# Designing a nanobody against the EcoKI R subunit

The target is a segment of subunit R of the bacterial type I restriction enzyme EcoKI. Its site is mostly helical, with hydrophobic side chains lying among acidic and basic ones.

Target sequence: MPDPWYYKGVKNAAKKVEIDLVAKIRKHTDDPKFIKLGDRLEKLREQHEQGLLNSIEFLKMLLELAKEAAAEKEVILEEEVDKGKAALTELFNGVKNTNTPVIVKRIVADIDDIVKIVRSDVWQNTTTGRKEVKKALRSVVCVKYKIKDKEVFDKAYNYIEQYY

Starting nanobody (VHH, 115 residues): QVQLQESGGGLVQAGGSLRLSCAASGSIDSDSRVTWYRQAPGKQREWVATMLEANFPIYASSVEGRFTLSRDNAKNTVYLQMNSLKPEDTAVYYCNLRQGGEDYWGQGTQVTVSS

The predicted pose of the binder on its target:
């Protein structure tokens, strides 16, 4: 039999999950999928307040809802990276001597690969994270593909910072 | 399906050297990407070095000048030569191969650098 401290821990865990879930849903208030998740969260809250769900059942359902919210966020992040790849493609299509479709695809693929390898979590917020991404970008654009145009490099970096 | 095995880890004094190997069970294509990561206890996994393609290595700033990637196609193996080791280099080192759109991982090799 779990002791009283076990049941207090479940209530605390449920509250933490609920707070995190509310924060995620509020970041996407114009997305119908997150609006629906918000409605489901409110219904779970009501059921728990009415005594229709105990704290263990409530925590389990909150965790399932959090999994769904995380999956939807991952789709949104992948869509942003796709926009970044499109922007980089347009940028490199405009670069003389390297603007064949095959070469542009290679440049964009190499950039996509190395950025995903080098970036840390929330890398845009640290000097170290930004420096590592810039170094990796320089290695591909300037060293591998011999593109020395600073304006092209700066535009590529700005797209990476925005979309990756 | 490719299997990866890391080896060459161990205990070494600061300033010493180790050579890690990442051996693949099959051929490593010339356009394949081989990456070394490391992870110390309680820390996030950290990128160390990448061989983007044969003969194009890229290094993290923390290891550049001290670590060198090389590749032996006859043995289907990528090496990480680690010189001038520091206690901060202590971690489990993992090899990743990206080939044919798939990612393959080894189980890791422990490197411990004593002061």
């Amino acid at each position: 039999m779990p002791d009283p401290w076990y049941y207090k821990g479940v209530k605390n865990a449920a509250k933490k999950v609920e707070i995190d879930l509310v924060a995620k849903i509020r970041k996407h208030t114009d997305d119908p999928k997150f609006i629906k998740l918000g409605d489901r969260l409110e219904k779970l809250r009501e059921q728990h307040e009415q005594g229709l769900l105990n704290s263990i059942e409530f925590l389990k359902m909150l965790l399932e809802l959090a999994k769904e919210a995380a999956a939807e966020k991952e789709v949104i992040l992948e869509e942003e990276v796709d926009k970044g790849k499109a922007a980089l493609t347009e940028l490199f299509n405009g670069v003389k001597n390297t603007n064949t479709p095959v070469i542009v695809k290679r440049i964009v693929a190499d950039i996509d690969d190395i950025v995903k390898i080098v970036r840390s979590d929330v890398w845009q917020n640290t000097t170290t994270g930004r420096k590592e991404v810039k170094k990796a970008l320089r290695s591909v654009v300037c060293v591998k593909y011999k593109i020395k145009d600073k304006e092209v490099f700066d535009k590529a970096y700005n797209y990476i910072e925005q979309y990756y | 399906q490719v299997q990866l095995q890391e080896s060459g880890g161990g205990l070494v004094q600061a300033g010493g050297s180790l050579r890690l190997s990442c051996a693949a069970s099959g051929s490593i294509d010339s356009d394949s990407r081989v990456t070394w990561y490391r992870q110390a206890p309680g820390k996030q996994r950290e990128w160390v070095a990448t061989m983007l393609e044969a003969n194009f290595p890229i290094y993290a700033s923390s290891v550049e000048g001290r670590f060198t990637l090389s590749r032996d196609n006859a043995k289907n193996t990528v090496y990480l030569q680690m010189n001038s080791l520091k206690p901060e280099d202590t971690a489990v080192y993992y090899c990743n191969l990206r080939q044919g759109g798939e990612d393959y991982w080894g189980q890791g090799t422990q490197v411990t650098v004593s002061s």

Every structure and every statement about binding here comes from computational prediction, not from measurement. Residues are numbered sequentially along each chain, not by an antibody scheme.

At the start, binder Trp47, Phe56 and Ile58 cover target Ile114, Ile117, Val118, Ser139 and Val143. Binder Arg33, Glu53 and Glu64 form salt bridges with target Asp113, Lys144 and Lys135, respectively. Each mutant is made from the template, meaning the best design so far, and compared with it.

## Mutant 1: p.Glu53Asp

What does shortening an acidic side chain in CDR2 do?

Result: The mutant is superior by the score and becomes the template. Both Glu53 and Asp53 form a salt bridge with target Lys144, so the contacts alone do not explain the gain. The shorter side chain may give up less freedom when it pairs.

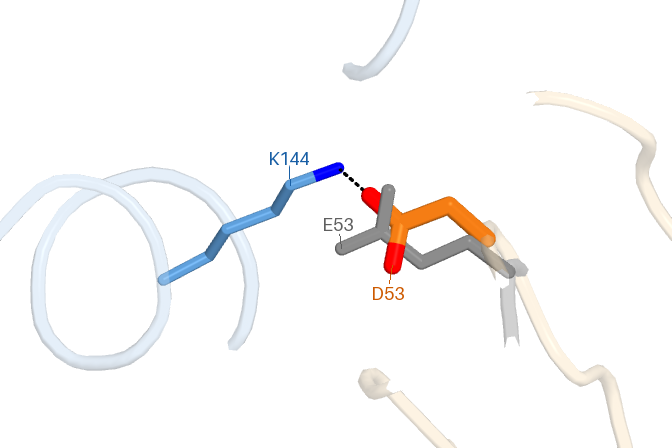
Close-up of p.Glu53Asp with target Lys144, showing the old side chain in gray, the new one in orange and the target in blue. Throughout, dashed lines are the polar contacts of just the one model drawn; some don't hold up in repeat predictions, and the text doesn't count them.

## Mutant 2: p.Glu102Lys

Does reversing a charge in CDR3 matter?

Result: Predicted binding is about the same, and the template keeps Glu102. Neither side chain makes a lasting contact with the target, which probably explains the indifference.

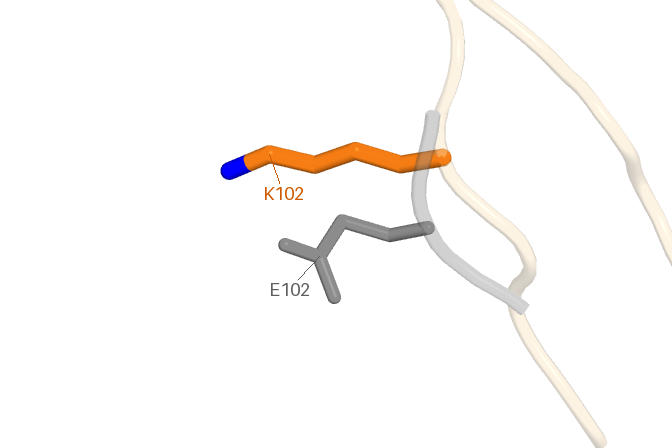
Close-up of p.Glu102Lys, with no target residue near enough to draw.

## Mutant 3: p.Asp53Asn

What happens when this CDR2 acid becomes a neutral amide?

Result: The two are about level by the score, so Asp53 stays. A hydrogen bond to target Lys144 replaces the salt bridge. Since Asn matches Asp and Asp outperforms Glu, length seems to matter more here than charge.

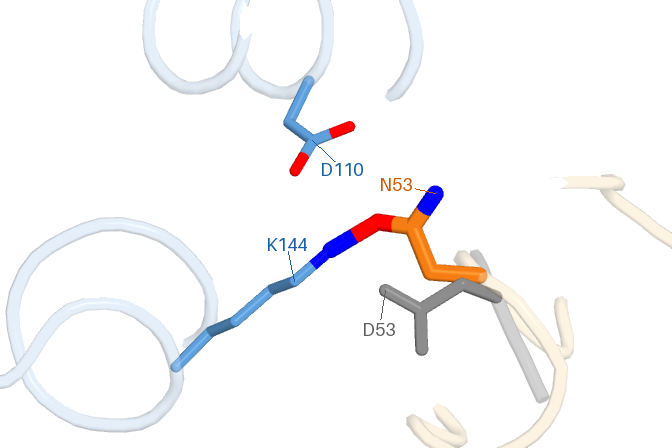
Close-up of p.Asp53Asn with target Asp110 and Lys144.

## Mutant 4: p.Asp53Asn/p.Phe56Arg

How does the same amide fare alongside an aromatic-to-basic change in CDR2?

Result: This is a large predicted loss, and the template is unchanged. In the template, Phe56 lies against target Ser139, Val143 and Lys144, while Asp53 pairs with that lysine. The mutant cannot be placed reliably on the target. Because p.Asp53Asn alone is neutral, Arg56 is the likely cause, perhaps by replacing aromatic packing with a positive charge beside the lysine.

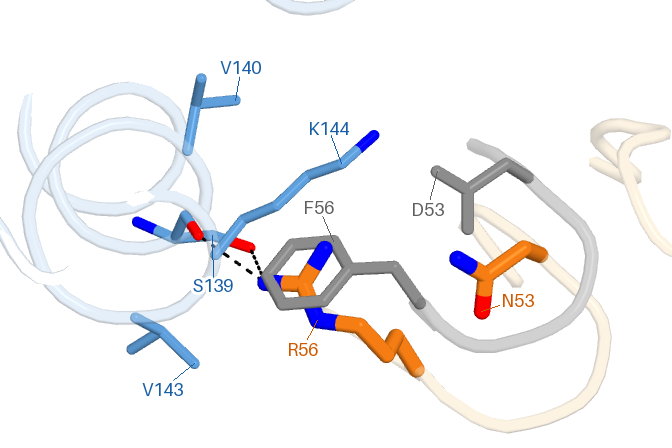
Close-up of p.Asp53Asn/p.Phe56Arg with target Ser139, Val140, Val143 and Lys144.

## Mutant 5: p.Thr35Leu

What does a larger, hydrophobic residue do at this CDR1 position?

Result: There is no clear predicted change, and Thr35 remains. Leu35 rests against target Ile117, which the threonine only grazes. Meanwhile, binder Arg33 loses its packing with that isoleucine and gains a salt bridge to target Asp110, so the changes may offset one another.

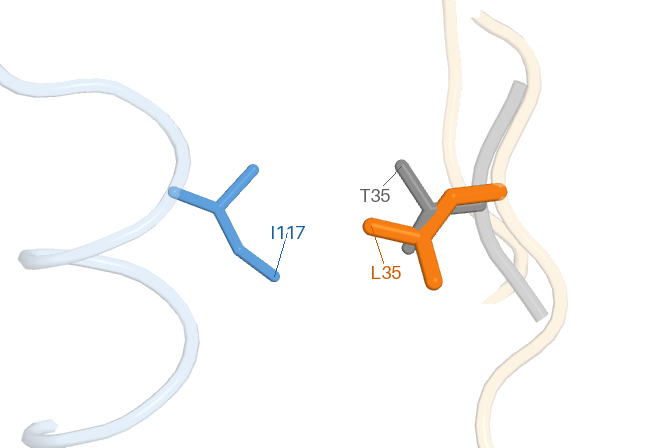
Close-up of p.Thr35Leu with target Ile117.

## Mutant 6: p.Arg33Lys

Are two basic residues interchangeable in CDR1?

Result: Lysine is predicted to boost binding and enters the template. Arg33 pairs with target Asp113 and touches Ile117, whereas Lys33 packs against target Asp110, Asp113 and Ile117 and forms salt bridges with both acids. Its compact ammonium group may fit between them better than a broad guanidinium. Binder Thr35, Thr50 and Ile58 also gain packing with target Ile117, Ile114 and Ala136, respectively.

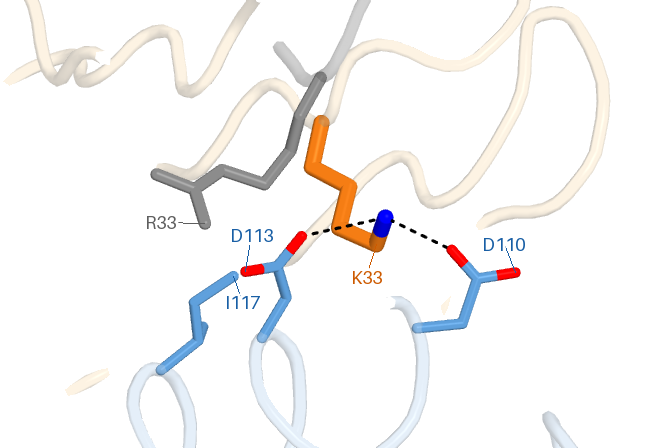
Close-up of p.Arg33Lys with target Asp110, Asp113 and Ile117.

## Mutant 7: p.Thr50Pro

What follows from putting proline into CDR2?

Result: The mutant is inferior by the score, so Thr50 stays. Both residues touch target Ile114 and Ile117. With proline, however, binder Lys33 and Thr35 lose their packing against target Ile117, and binder Phe56 loses target Ser139. Proline restricts the backbone and lacks an amide hydrogen, which may disturb the surrounding structure.

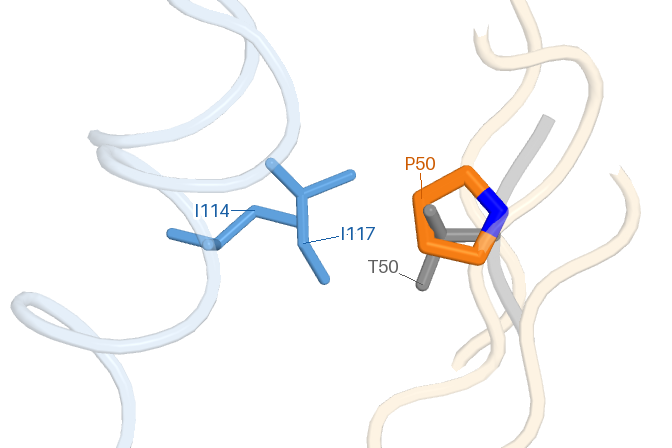
Close-up of p.Thr50Pro with target Ile114 and Ile117.

## Mutant 8: p.Ile58Val/p.Arg98Trp

What if a CDR2 side chain shrinks while a CDR3 arginine becomes aromatic?

Result: The pair is predicted to diminish binding sharply and is dropped. In the template, Ile58 touches target Ile114 and Ala136, and Arg98 packs and forms a salt bridge with target Asp113. The mutant yields no dependable model of the complex. Reduced packing by valine or crowding by tryptophan could be responsible, but their effects cannot be separated.

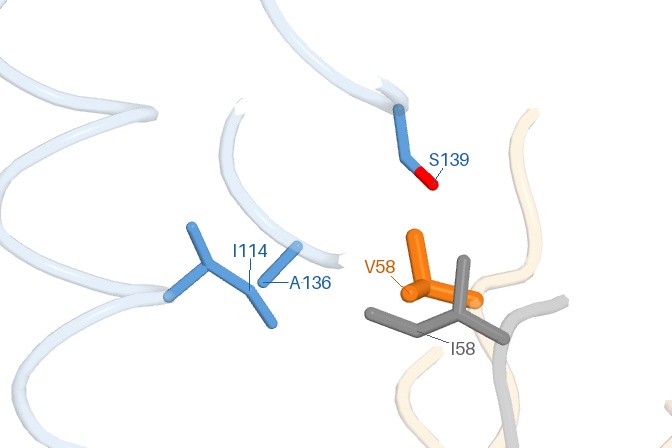
Close-up of p.Ile58Val with target Ile114, Ala136 and Ser139.

## Mutant 9: p.Asp31Thr/p.Arg98Leu

What comes of removing a charge from both CDR1 and CDR3?

Result: A predicted gain carries both mutations into the template. Position 31 has no stable target contact before or after. Leu98 keeps the packing against target Asp113 but gives up the arginine's salt bridge, which may be dispensable because binder Lys33 already pairs with that acid. The contacts do not explain the gain, and neither mutation can be credited alone.

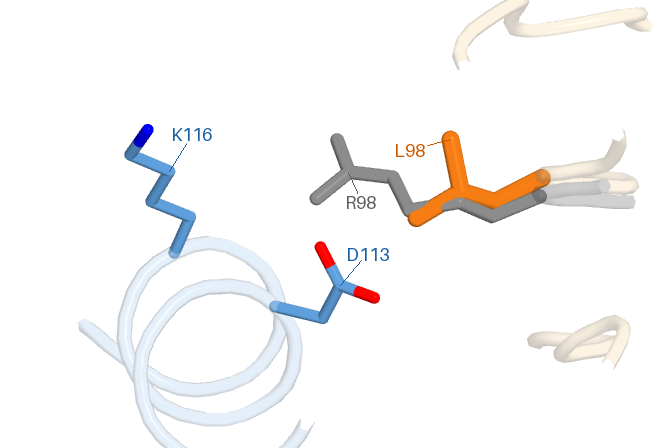
Close-up of p.Arg98Leu with target Asp113 and Lys116.

## Mutant 10: p.Thr35Ile/p.Ile58Phe

How does added hydrophobic bulk in CDR1 and CDR2 fare?

Result: It is far inferior by the score, and neither mutation is kept. Ile35 touches target Ile117 just as Thr35 does. Phe58 retains target Ile114 and adds Val118 and Ala136, but binder Leu52 loses target Ile114 and binder Phe56 loses target Ser139. The ring may displace its neighbours, although Ile35 could also contribute.

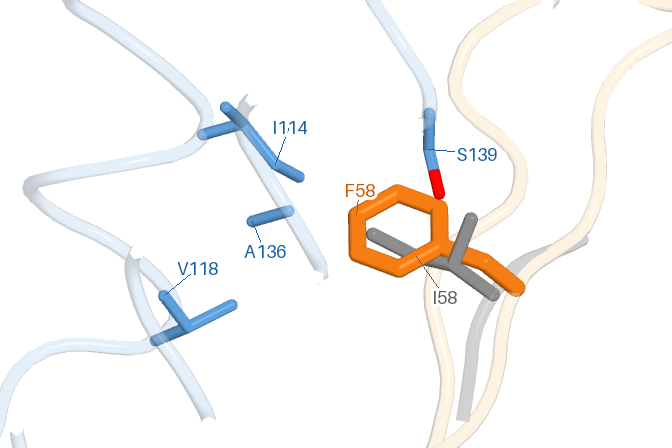
Close-up of p.Ile58Phe with target Ile114, Val118, Ala136 and Ser139.

## Mutant 11: p.Asp103Phe

What does an aromatic ring do in place of a CDR3 acid?

Result: The score hardly moves, and Asp103 stays. Aspartate has no lasting target contact, and phenylalanine only brushes target Ile117. Binder Tyr37 gains a hydrogen bond to that isoleucine's backbone and binder Leu98 gains packing with it, while binder Trp47 loses its own. These exchanges may cancel out.

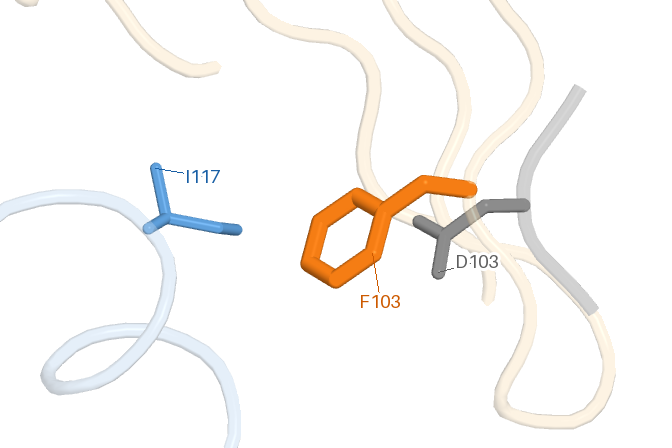
Close-up of p.Asp103Phe with target Ile117.

## Mutant 12: p.Gly100Asp

Does replacing a CDR3 glycine with an acid make a difference?

Result: The prediction is essentially unchanged, and the template retains Gly100. Neither residue engages the target consistently, so the added charge seems to have no partner there.

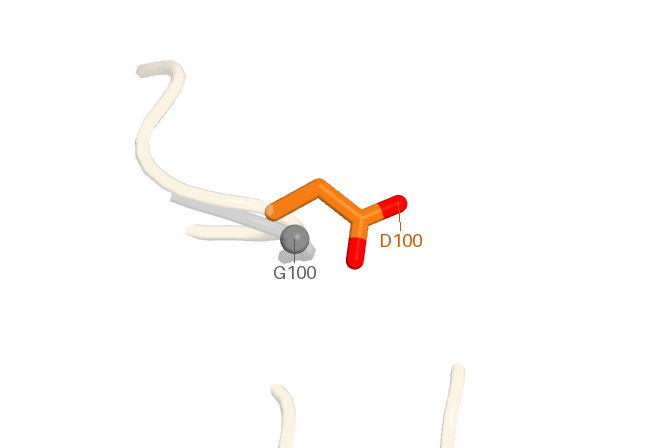
Close-up of p.Gly100Asp, with no target residue near enough to draw.

## Mutant 13: p.Lys33Asn

What happens when the CDR1 lysine becomes a short amide?

Result: A large predicted loss leaves Lys33 in place. Lysine bridges target Asp110 and Asp113 and lies against Ile117, whereas the asparagine mutant has no trustworthy bound arrangement. Asparagine probably lacks both the charge and the reach to serve these acids.

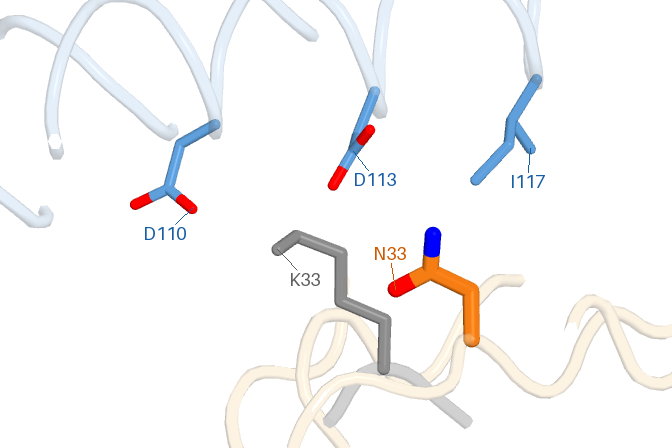
Close-up of p.Lys33Asn with target Asp110, Asp113 and Ile117.

## Mutant 14: p.Ile58Leu

Does the branching of this CDR2 side chain matter?

Result: The isomers are roughly tied by the score, and Ile58 remains. Leu58 keeps the contact with target Ile114 and adds Ser139, while binder Leu52 loses target Ile114. The position appears to tolerate a different aliphatic shape of the same size.

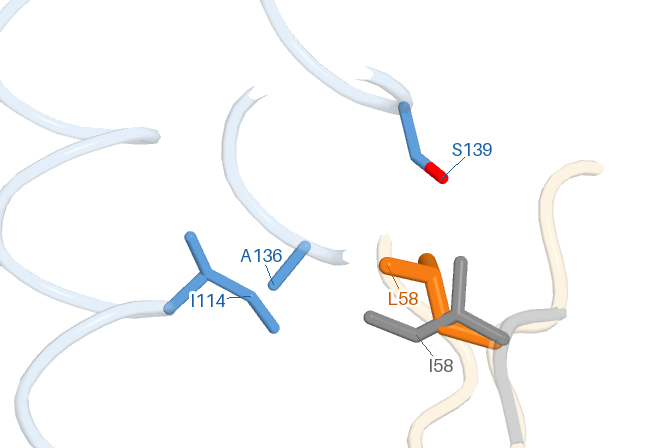
Close-up of p.Ile58Leu with target Ile114, Ala136 and Ser139.

## Mutant 15: p.Leu52Met

What does a longer, unbranched side chain do at this CDR2 position?

Result: Methionine is predicted to boost binding, and this mutant becomes the template. Leu52 touches target Ile114, while Met52 also reaches target Asp110 and Val140. Its flexibility probably lets it follow the surface more closely than branched leucine can.

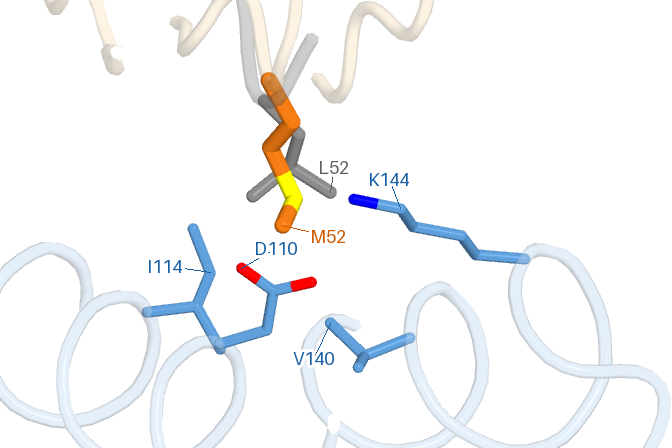
Close-up of p.Leu52Met with target Asp110, Ile114, Val140 and Lys144.

## Mutant 16: p.Lys33Thr

How does a small hydroxyl-bearing residue compare with the CDR1 lysine?

Result: Threonine is far inferior by the score and is not kept. The salt bridges and packing with target Asp110 and Asp113 disappear, leaving only a glancing contact with Ile117. The binder shifts, its Met52 losing target Val140 and its Leu98 losing target Asp113. This suggests that Lys33 helps position the wider interface.

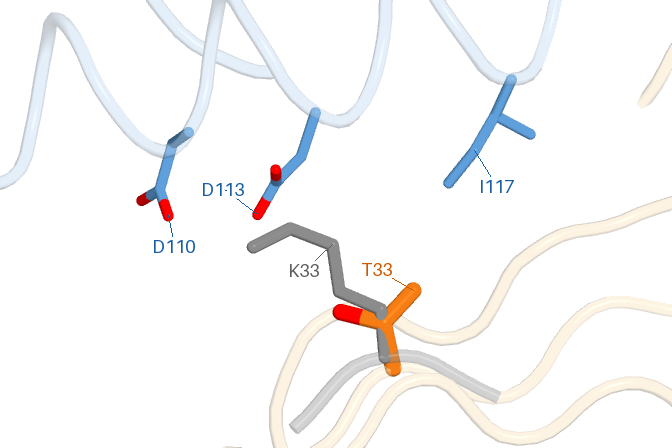
Close-up of p.Lys33Thr with target Asp110, Asp113 and Ile117.

## Mutant 17: p.Thr35Ser

What is the effect of removing a methyl group in CDR1?

Result: Predicted binding holds about steady, and Thr35 stays. Packing against target Ile117 fades to a light touch, while binder Tyr37 gains a hydrogen bond to that residue's backbone. With leucine also neutral on an earlier template, close packing at position 35 seems to matter little.

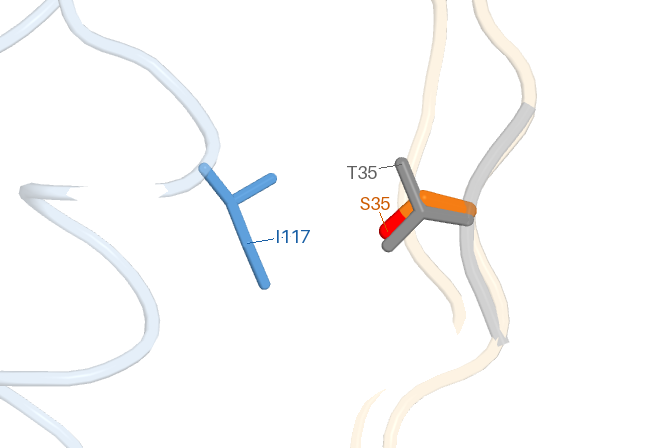
Close-up of p.Thr35Ser with target Ile117.

## Mutant 18: p.Lys33Ala/p.Leu98Trp

What if the CDR1 lysine is trimmed while a CDR3 side chain grows?

Result: The combination is predicted to diminish binding greatly, and the template stands. In the template, Lys33 bridges target Asp110 and Asp113, and Leu98 touches the latter. The mutant's placement is too uncertain to assign contacts. Losing lysine could be enough, judging by the asparagine and threonine mutants, but tryptophan's share is unknown.

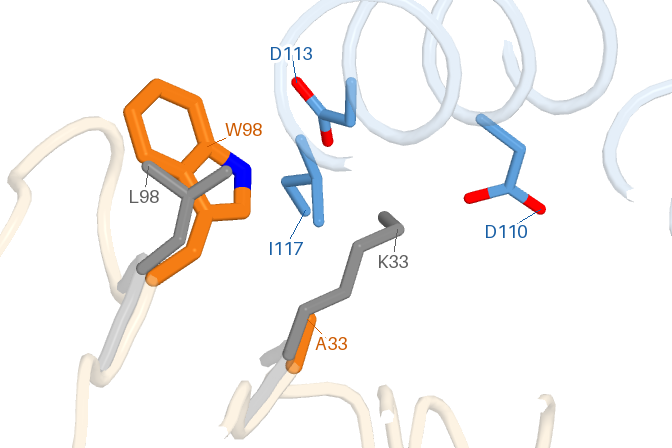
Close-up of p.Lys33Ala/p.Leu98Trp laid onto the earlier design's pose, with target Asp110, Asp113 and Ile117.

## The final design

The best design is mutant 15, which carries p.Asp31Thr/p.Arg33Lys/p.Leu52Met/p.Glu53Asp/p.Arg98Leu. It is far superior to the starting nanobody by the score, and its interface is predicted with confidence.

Final sequence: QVQLQESGGGLVQAGGSLRLSCAASGSIDSTSKVTWYRQAPGKQREWVATMMDANFPIYASSVEGRFTLSRDNAKNTVYLQMNSLKPEDTAVYYCNLLQGGEDYWGQGTQVTVSS

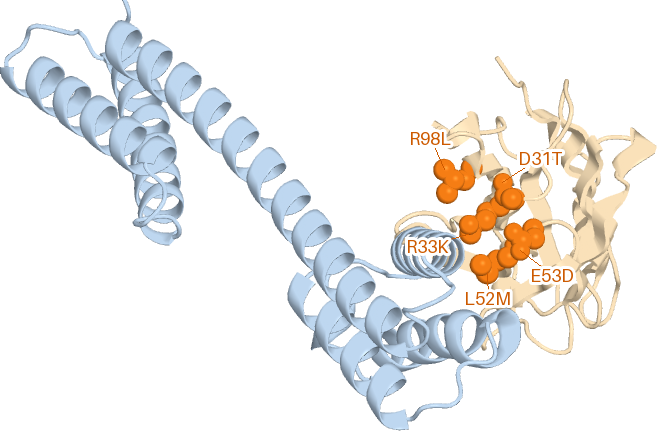
The whole final complex, with the target in pale blue, the binder in pale orange and side chains that differ from the start as orange spheres.

## What this target wants from a binder

The predictions favor a long, positive side chain at binder position 33, preferably lysine, paired with target Asp110 and Asp113. In CDR2 they favor flexible methionine at 52 against target Ile114 and Val140, short Asp or Asn at 53 facing target Lys144, phenylalanine at 56 over target Val143, and Ile or Leu at 58 against target Ile114. Leucine suits position 98, at least together with Thr31.

Unmutated residues complete the modelled interface, so their preferences are untested. Binder Trp47 covers target Ile117 and Val118, binder Gln44 and Ser61 hydrogen-bond to target Asp121 and Glu132 respectively, and binder Tyr59 and Glu64 engage target Lys135. The single mutations tried at binder positions 35, 100, 102 and 103 change little.

The predictions disfavor short neutral residues at 33, proline at 50 and probably arginine at 56. Tryptophan at 98, valine or phenylalanine at 58 and isoleucine at 35 also call for caution, although each appears only in double mutants.